Antibody Fv design against an XRE family regulator

This site mixes oily side chains with small polar groups and acidic carboxylates, so a binder has to cover nonpolar surface without leaving hydrogen-bonding groups stranded. The target is an XRE family transcriptional regulator from Paenibacillus mucilaginosus, possibly just one domain of it. Structures and effects here all come from computational prediction, with nothing measured.

Target sequence: MVGVKKAVIKKEVLLSEMKRKKVLSMKELASNTGISQSTLSLIMNGKRSPGSKVIGSMIAYFECSFERLFFYDTPLTKVNNK

Starting Fv: VH: QVQLKESGPGLVAPSQSLSITCTVSGFPFEHYDFHWVRQPPGKGLEWLGVIEKGGSTSYNSALMSRLSINRDNSKSQVFLKLNSLQTDDTAIYYCARIRPGGGKAGDKWGQGTLVTVSA VL: DIQMTQSPASLSASVGETVTITCRASENINNKLAWYQHKQGKSPQLLVYNANKLAEGVPSRFSGSGSGTQFSLKINSLQPEDFGSYYCQHYSSSPFTFGGGTKLEIK

The two are predicted to dock like this:
Amino acid sequence: MVGVKKAVIKKEVLLSEMKRKKVLSMKELASNTGISQSTLSLIMNGKRSPGSKVIGSMIAYFECSFERLFFYDTPLTKVNNK
Amino acid sequence: QVQLKESGPGLVAPSQSLSITCTVSGFPFEHYDFHWVRQPPGKGLEWLGVIEKGGSTSYNSALMSRLSINRDNSKSQVFLKLNSLQTDDTAIYYCARIRPGGGKAGDKWGQGTLVTVSA
Amino acid sequence: DIQMTQSPASLSASVGETVTITCRASENINNKLAWYQHKQGKSPQLLVYNANKLAEGVPSRFSGSGSGTQFSLKINSLQPEDFGSYYCQHYSSSPFTFGGGTKLEIK
């Protein structure tokens, strides 16, 4: 059984991309991406890893590469230092 | 780290079939389209085809009778098959990830794999 | 199929010069064009996408321009590492063909 790597959002990059798109709130981001506000809140607070659908919606909406908005965390890697 | 790696047979005889596998890591394979591209020795880049995330394909019109491209999301792999090989199919073969955002630009490429078609 | 005519086929220039490479499409492709650098023995590298958008990590001395049928890649202040081949590719409609390439040699 191989451990599953978990995606982690780059919060500062997300906020920068939102500003460029003139998206001023997480409520607006939720509306524009189809991601629920509760899911976005959990991801931003580090309580949920973004899944495949969230990742797909984000890279499609912002028209950017996965690695611009996300990275894969390793089991022993410090979180949120990027 | 985003990585793409082509794995092919190296040397193949004429009239046989070529199979190349592109294995990727460091990004969610299922959300990406991919190109296959080759470069014959001393010549330019030649587009072979594309496979979209939903499995739809388009091919170089000169090669479409001999060419197929497939993908397997569970293995994070893209496959190229080229039948009825001739010596002018000798080339370095590349897979490339297509950048999100409406274009089909290839933003990350594998290292390439040389395939020599020789009697 | 849309034909991409790239010129010049080869070019010699000195370090520090500014060079321009052009691509002409046989029909309107709007902004659906990418530029790549390809050094022998290495993978192609995306420089510009959608005609004028610089790819991540590409030095700002590279720039793309044009729309419709006429496109240019400009390299300001040429550096030794810029020698190699350059290709345009359109993606307006399948097949997504490349231009014939430009070999840039440093004098």

HC and LC mark the binder's heavy and light variable domains, numbered sequentially along each chain. On the target, Ser52, Ile55, Gly56 and Ile59 lie along a helix, Glu63, Cys64 and Ser65 form a loop, Phe66 and Glu67 are helical again, and Tyr72 sits in a strand.

In the starting model, CDR-H1 meets target Phe66 through HC Phe27, Pro28 and Tyr32, and reaches the first of those helices through HC Glu30, His31 and Tyr32. In CDR-H3, HC Arg97 pairs with target Glu67, while HC Arg99 and Pro100 meet the target loop. Framework residue HC Val2 also rests against Glu67. Each variant is built on and compared with the parent sequence, meaning the best design up to that point.

Variant 1. If HC F29S/H31F is introduced into CDR-H1, binding is predicted to improve. HC His31 hydrogen-bonds to target Ser52, including its backbone, and lies against Gly56. Phe31 trades those bonds for nonpolar contact with Ser52, Ile55 and Gly56. HC Pro100 picks up target Ile59 and Glu63, while HC Glu30 loses its bond to Ser52 and HC Tyr32 loses Ile59. Glycine leaves an open patch on a helix, which plausibly suits a hydrophobic side chain. Position 29 has no lasting target contact either way, but neither swap can be credited alone. Both carry forward into the parent sequence.

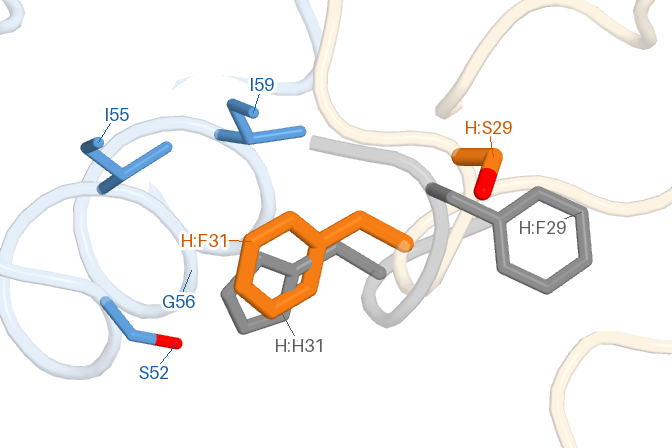
HC F29S/H31F near target Ser52, Ile55, Gly56 and Ile59, with old side chains in gray, new ones in orange and target residues in blue. Only one of the repeated predictions is pictured each time, with dashes for its possible hydrogen bonds; only those that persist from model to model count as bonds in the text.

Variant 2. Against the target, HC R97S makes for a far worse predicted binder. HC Arg97, at the base of CDR-H3, forms a salt bridge with target Glu67, and with serine there the model cannot place the Fv reliably. Serine has neither the reach nor the charge to pair with that carboxylate, so the ion pair is probably an anchor.

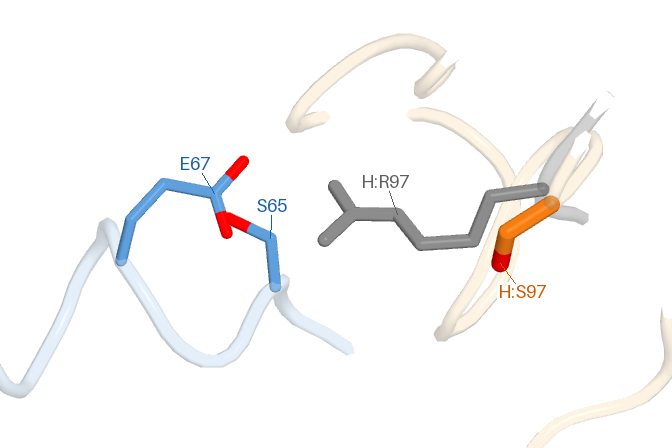
HC R97S overlaid on the parent pose, with target Ser65 and Glu67.

Variant 3. Modeling suggests that, upon HC P28T, the binder loses much of its affinity. HC Pro28 rests against target Phe66, and the threonine variant has no dependable bound arrangement. Proline offers a nonpolar ring to the aromatic side chain and also restricts the CDR-H1 backbone. Either role could explain the loss.

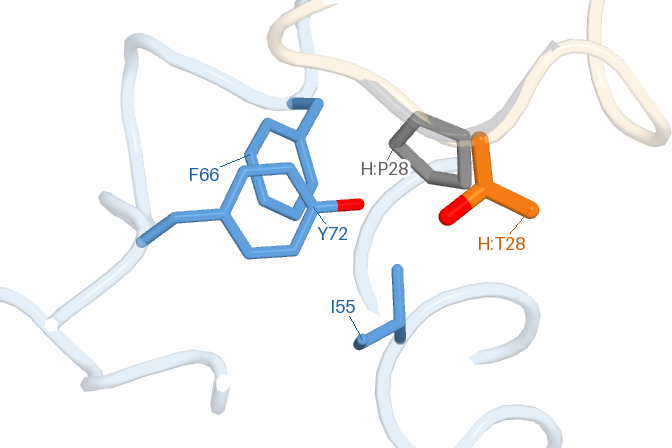
HC P28T overlaid on the parent pose, with target Ile55, Phe66 and Tyr72.

Variant 4. A computed pass on HC P100W: it seems to hurt binding. In CDR-H3, HC Pro100 fits against target Ile59, Glu63, Cys64 and Ser65. Tryptophan keeps Ile59 and Glu63 and reaches Ala60, but leaves Cys64 and Ser65. The hydrogen bond from HC Arg99 to the Glu63 backbone also goes. The indole may be too large to let CDR-H3 sit close to the target loop.

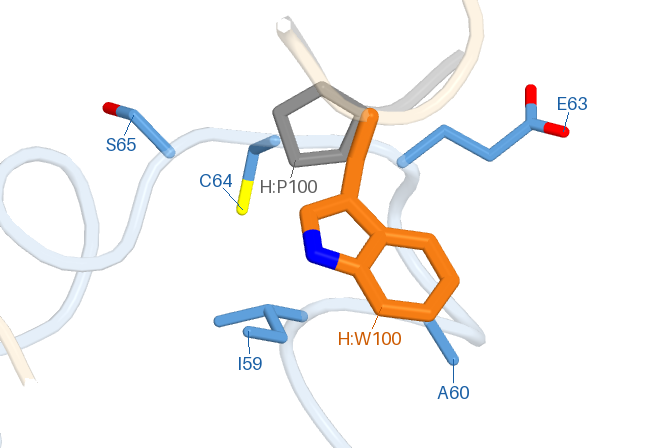
HC P100W with target Ile59, Ala60, Glu63, Cys64 and Ser65.

Variant 5. HC P100T is annotated as affinity-preserving in the prediction. Threonine retains proline's contacts with target Glu63 and Cys64 while giving up Ile59 and Ser65. Set beside tryptophan, this suggests that compact size matters more here than the proline ring itself. With no clear gain, the parent sequence keeps Pro100.

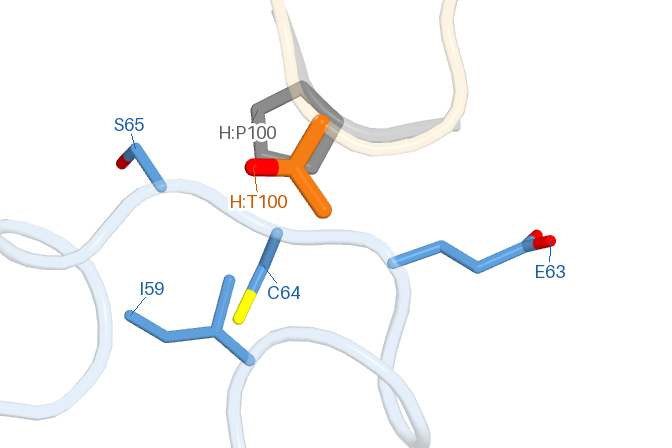
HC P100T with target Ile59, Glu63, Cys64 and Ser65.

Variant 6. If HC G26D/R99S is introduced, binding is expected to weaken sharply. In the parent, HC Gly26 in CDR-H1 only grazes target Phe66 and Tyr72, and HC Arg99 hydrogen-bonds to the Glu63 backbone. The variant yields no trustworthy docking. Removing an arginine and adding an aspartate makes the binder more negative near a site bearing two glutamates, which may be unfavorable, though the swaps cannot be separated.

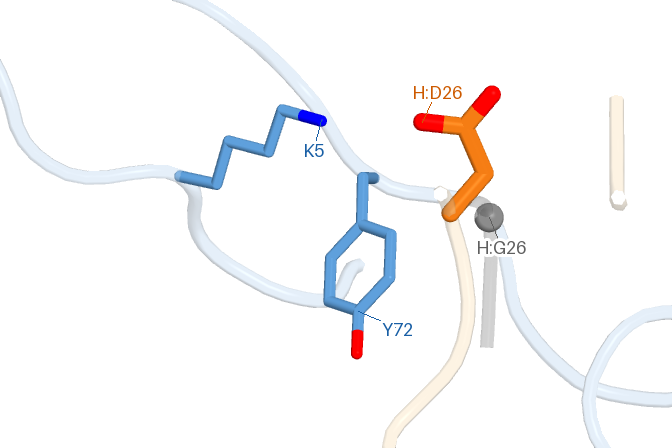
HC G26D overlaid on the parent pose, with target Lys5 and Tyr72.

Variant 7. HC G26Y/K108R makes for a much poorer binder in the model. HC Tyr26 skims target Phe66 and Tyr72 just as glycine does, and CDR-H3 position 108 stays at the fringe of Glu67. HC Gln3 gains a hydrogen bond to Glu67, while HC Val2 loses that residue and HC Pro100 loses Glu63. These modest shifts do not explain so large a drop. One possibility is that CDR-H1 needs a backbone bend at position 26 that glycine makes most easily.

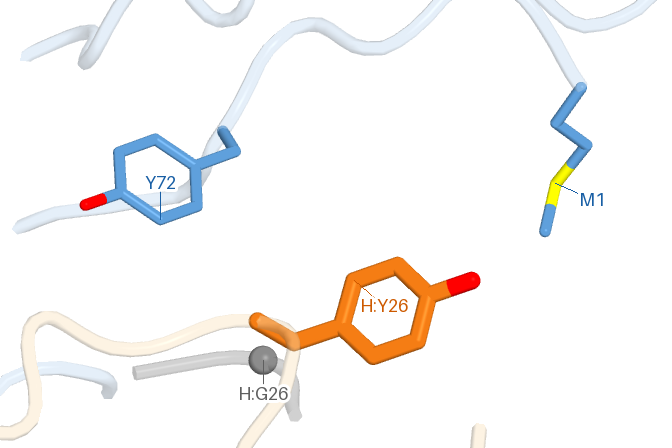
HC G26Y with target Met1 and Tyr72.

Variant 8. Modeling suggests that HC P100S/G101R costs the binder affinity. HC Ser100 replaces proline's broad contact with a hydrogen bond to the target Cys64 backbone. HC Arg101 lies along Glu63 and forms a salt bridge with it, where glycine hardly reaches. Polar bonds must repay the cost of displacing water, and these may not cover the lost packing or the altered flexibility of CDR-H3. Which swap is responsible remains open.

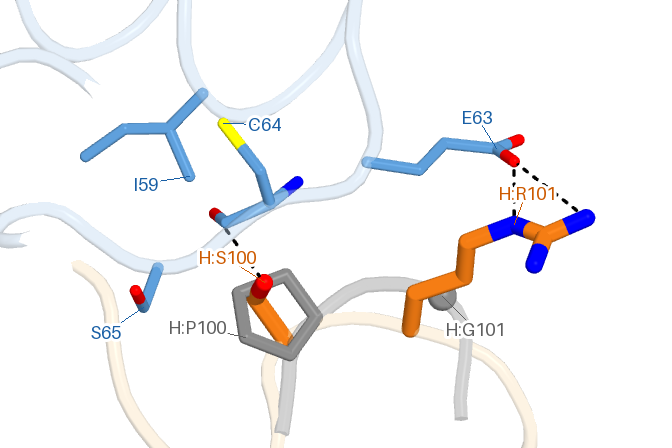
HC P100S/G101R with target Ile59, Glu63, Cys64 and Ser65.

Variant 9. A first computed look at HC F27I/F31H: it seems to hurt binding badly. The parent sets HC Phe27 against target Phe66 and HC Phe31 against Ser52, Ile55 and Gly56, whereas the variant finds no convincing placement. His31 is compatible with docking in the starting design, so suspicion falls on the loss of the ring at 27. That is only an inference, since position 29 also differs from the start.

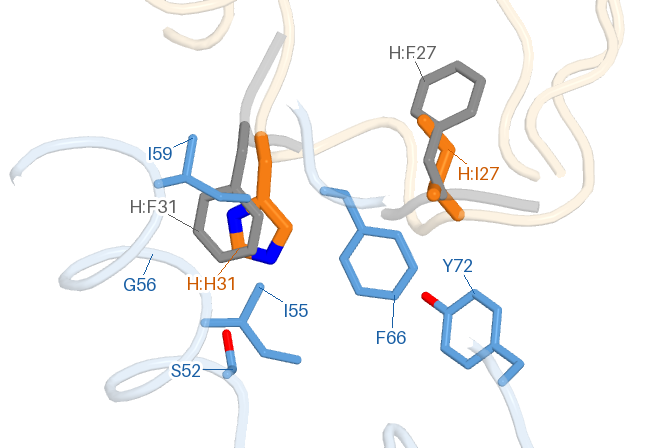
HC F27I/F31H overlaid on the parent pose, with target Ser52, Ile55, Gly56, Ile59, Phe66 and Tyr72.

Variant 10. HC F27K is annotated as strongly affinity-lowering by prediction. The contact between HC Phe27 and target Phe66 gives way to a complex the model cannot resolve with confidence. This single swap shows that position 27 is sensitive by itself. A flexible, charged lysine is probably a poor substitute for a flat ring, both against Phe66 and in supporting CDR-H1.

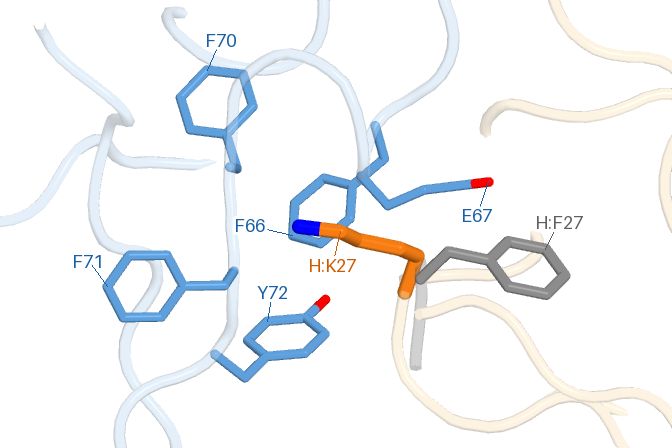
HC F27K overlaid on the parent pose, with target Phe66, Glu67, Phe70, Phe71 and Tyr72.

Variant 11. With HC P28M/F31Y, predicted binding falls steeply. The swaps replace the proline beside target Phe66 and add a hydroxyl to the ring facing Ser52, Ile55 and Gly56, and no reliable pose results. Methionine is nonpolar yet fares like threonine, which is consistent with a need for proline's shape or rigidity. Tyr31 may contribute too, but is not tested alone.

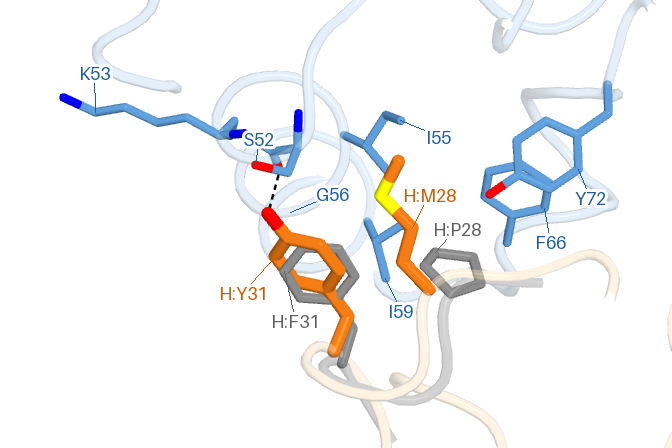
HC P28M/F31Y with target Ser52, Lys53, Ile55, Gly56, Ile59, Phe66 and Tyr72.

Variant 12. Against the target, HC F27N/F31I makes for a far weaker modeled binder. HC Asn27 still meets target Phe66, but Ile31 holds only Ser52, leaving Ile55 and Gly56. HC Tyr32 loses its bond to the Phe66 backbone, and HC Pro100 loses Ile59 and Glu63. New contacts from HC Pro28 to Ile55, HC Glu30 to Ser52 and HC Arg99 to Ile59 do not compensate. The interface seems to shift into a poorer fit, and either swap could be the cause.

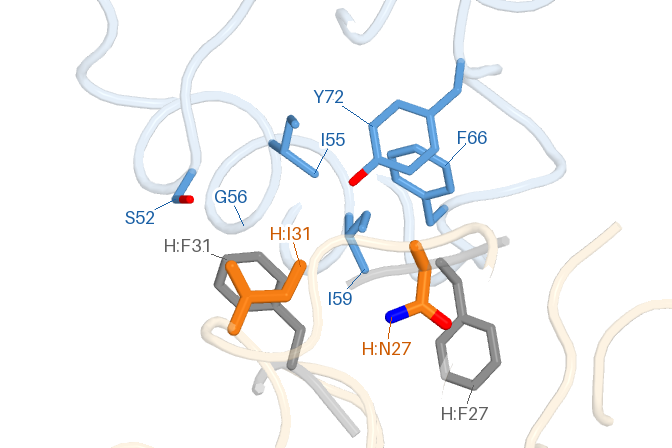
HC F27N/F31I with target Ser52, Ile55, Gly56, Ile59, Phe66 and Tyr72.

Variant 13. Modeling suggests that, upon HC G26F/F27V, the binder gives up a great deal of affinity. HC Phe26 merely brushes target Lys5, Phe66 and Tyr72, while HC Val27 keeps contact with Phe66. The contacts alone say little about the drop. Moving the aromatic ring one position earlier apparently cannot replace the original glycine and phenylalanine pair.

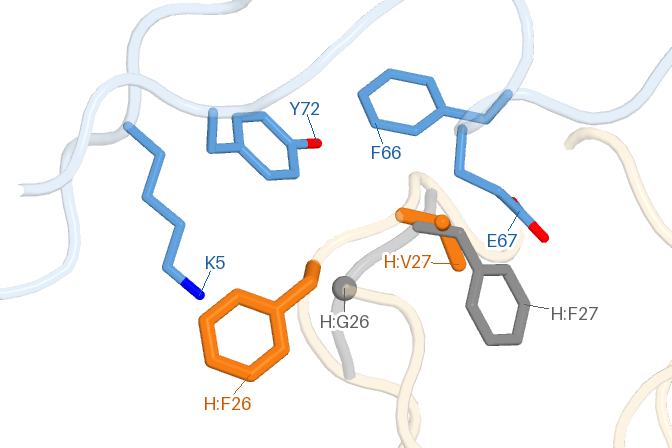
HC G26F/F27V with target Lys5, Phe66, Glu67 and Tyr72.

Variant 14. A computed pass on HC F31L: it seems to help binding. HC Phe31 covers target Ser52, Ile55 and Gly56, whereas leucine sits further along the helix on Ile55, Gly56 and Ile59. HC Glu30 recovers its hydrogen bond to Ser52 and HC Tyr32 regains Ile59, although HC Pro100 loses Glu63. Leucine probably fits the patch between the isoleucines while leaving its neighbors room. Ile31 does not make these contacts in variant 12, so shape may matter, but that comparison is clouded by F27N. Leu31 joins the parent sequence.

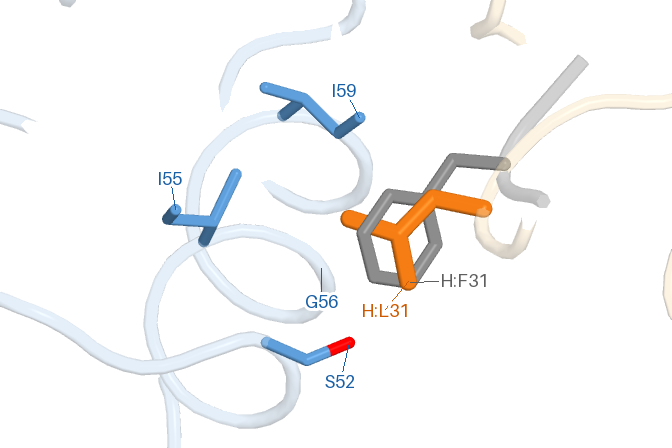
HC F31L with target Ser52, Ile55, Gly56 and Ile59.

Variant 15. HC D107S is annotated as severely affinity-lowering in the model. HC Asp107 in CDR-H3 has only glancing contact with target Ser65, and serine has nothing persistent. HC Ala105 now meets Ser65, but HC Arg99 loses its bond to the Glu63 backbone and HC Pro100 leaves Ile59 and Cys64. In many antibodies this aspartate pairs with the arginine at the base of CDR-H3, so it may hold the loop in its binding shape.

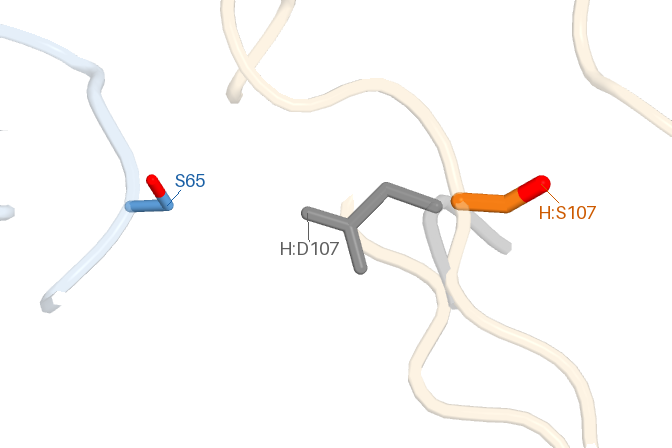
HC D107S with target Ser65.

Variant 16. If HC Y32V is introduced, binding is predicted to weaken. HC Tyr32 in CDR-H1 lies against target Ile59 and Phe66 and hydrogen-bonds to the Phe66 backbone. Valine makes no sustained target contact. It is presumably too short to span the gap, and it has no hydroxyl to offer.

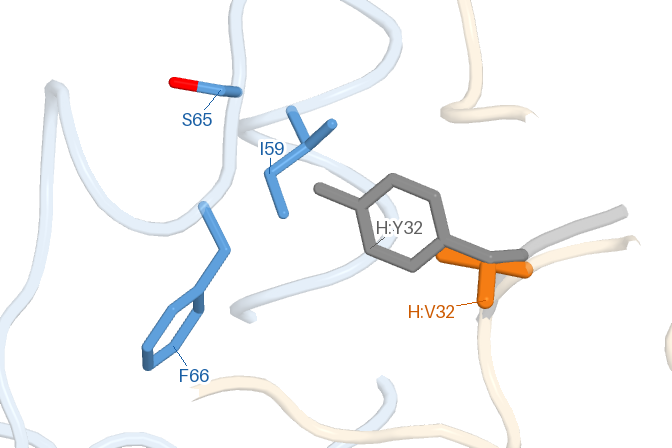
HC Y32V with target Ile59, Ser65 and Phe66.

Variant 17. HC Y32P makes for a far worse predicted binder. It removes the same ring and hydroxyl from beside target Ile59 and Phe66, and this time the model settles on no credible complex. The larger penalty than with valine suggests that proline also distorts the CDR-H1 backbone.

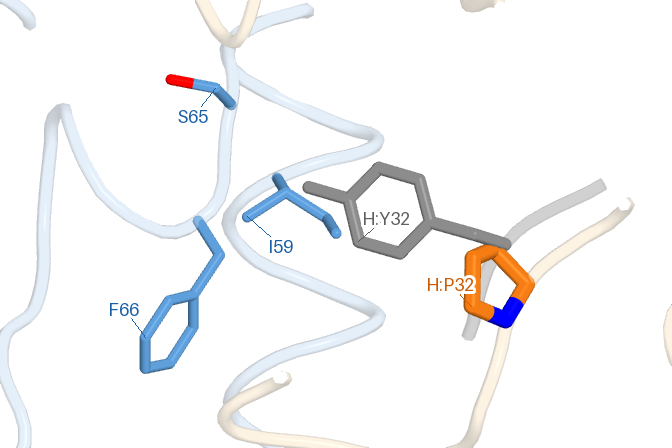
HC Y32P overlaid on the parent pose, with target Ile59, Ser65 and Phe66.

Variant 18. Modeling suggests that, upon HC G26K/E30K, the binder suffers a large loss of affinity. HC Lys26 stays as marginal to target Phe66 and Tyr72 as glycine, and HC Lys30 only skirts Ser52, where glutamate makes a hydrogen bond. A new bond from LC Glu56 to target Ser65 does not offset this. Variant 1 improves despite losing the Glu30 bond, so that loss is unlikely to be the whole explanation. Added positive charge or the removal of glycine may also count.

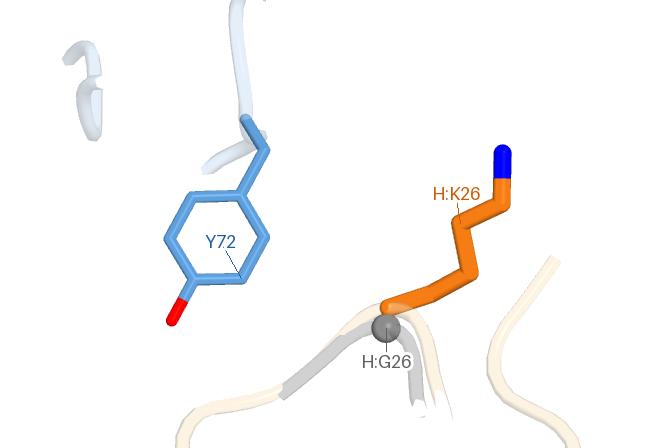
HC G26K with target Tyr72.

The best design overall is variant 14, which differs from the start by HC F29S/H31L. It is predicted to bind far better than the starting Fv, with a confidently modeled interface.

Final Fv: VH: QVQLKESGPGLVAPSQSLSITCTVSGFPSELYDFHWVRQPPGKGLEWLGVIEKGGSTSYNSALMSRLSINRDNSKSQVFLKLNSLQTDDTAIYYCARIRPGGGKAGDKWGQGTLVTVSA VL: DIQMTQSPASLSASVGETVTITCRASENINNKLAWYQHKQGKSPQLLVYNANKLAEGVPSRFSGSGSGTQFSLKINSLQPEDFGSYYCQHYSSSPFTFGGGTKLEIK

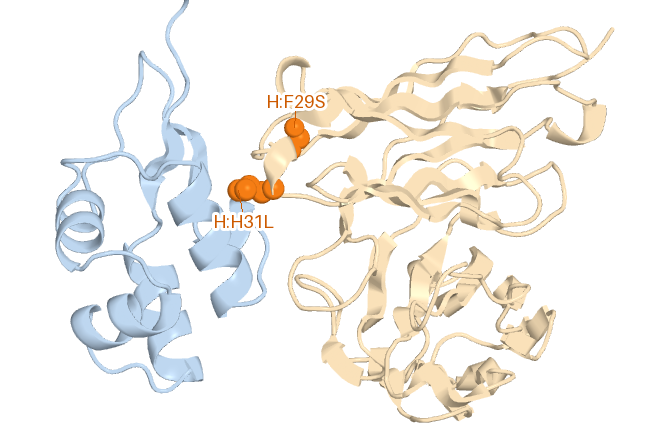
The whole final complex, with the target in pale blue, the binder in pale orange and side chains that differ from the start as orange spheres.

The predictions favor a binder whose heavy chain carries the interface through CDR-H1 and CDR-H3. The target patch formed by Ile55, Gly56 and Ile59 prefers a hydrophobic side chain at HC 31, with leucine the best tried. Around target Phe66, the models favor an aromatic ring at HC 27, proline at HC 28, and tyrosine at HC 32 for both its ring and its hydrogen bond. Target Glu67 calls for the long, positive HC Arg97, and the loop around Cys64 suits a compact residue at HC 100, either proline or threonine. HC Glu30 and Arg99 add hydrogen bonds to Ser52 and the Glu63 backbone, though neither is tested alone.

The predictions argue against bulk at HC 100, charge at HC 27, valine or proline at HC 32, and giving up packing simply to add polar bonds. They also favor keeping HC Asp107 and, less certainly, HC Gly26, which is only ever changed alongside another residue. Both make little contact with the target, yet may shape the loops that do.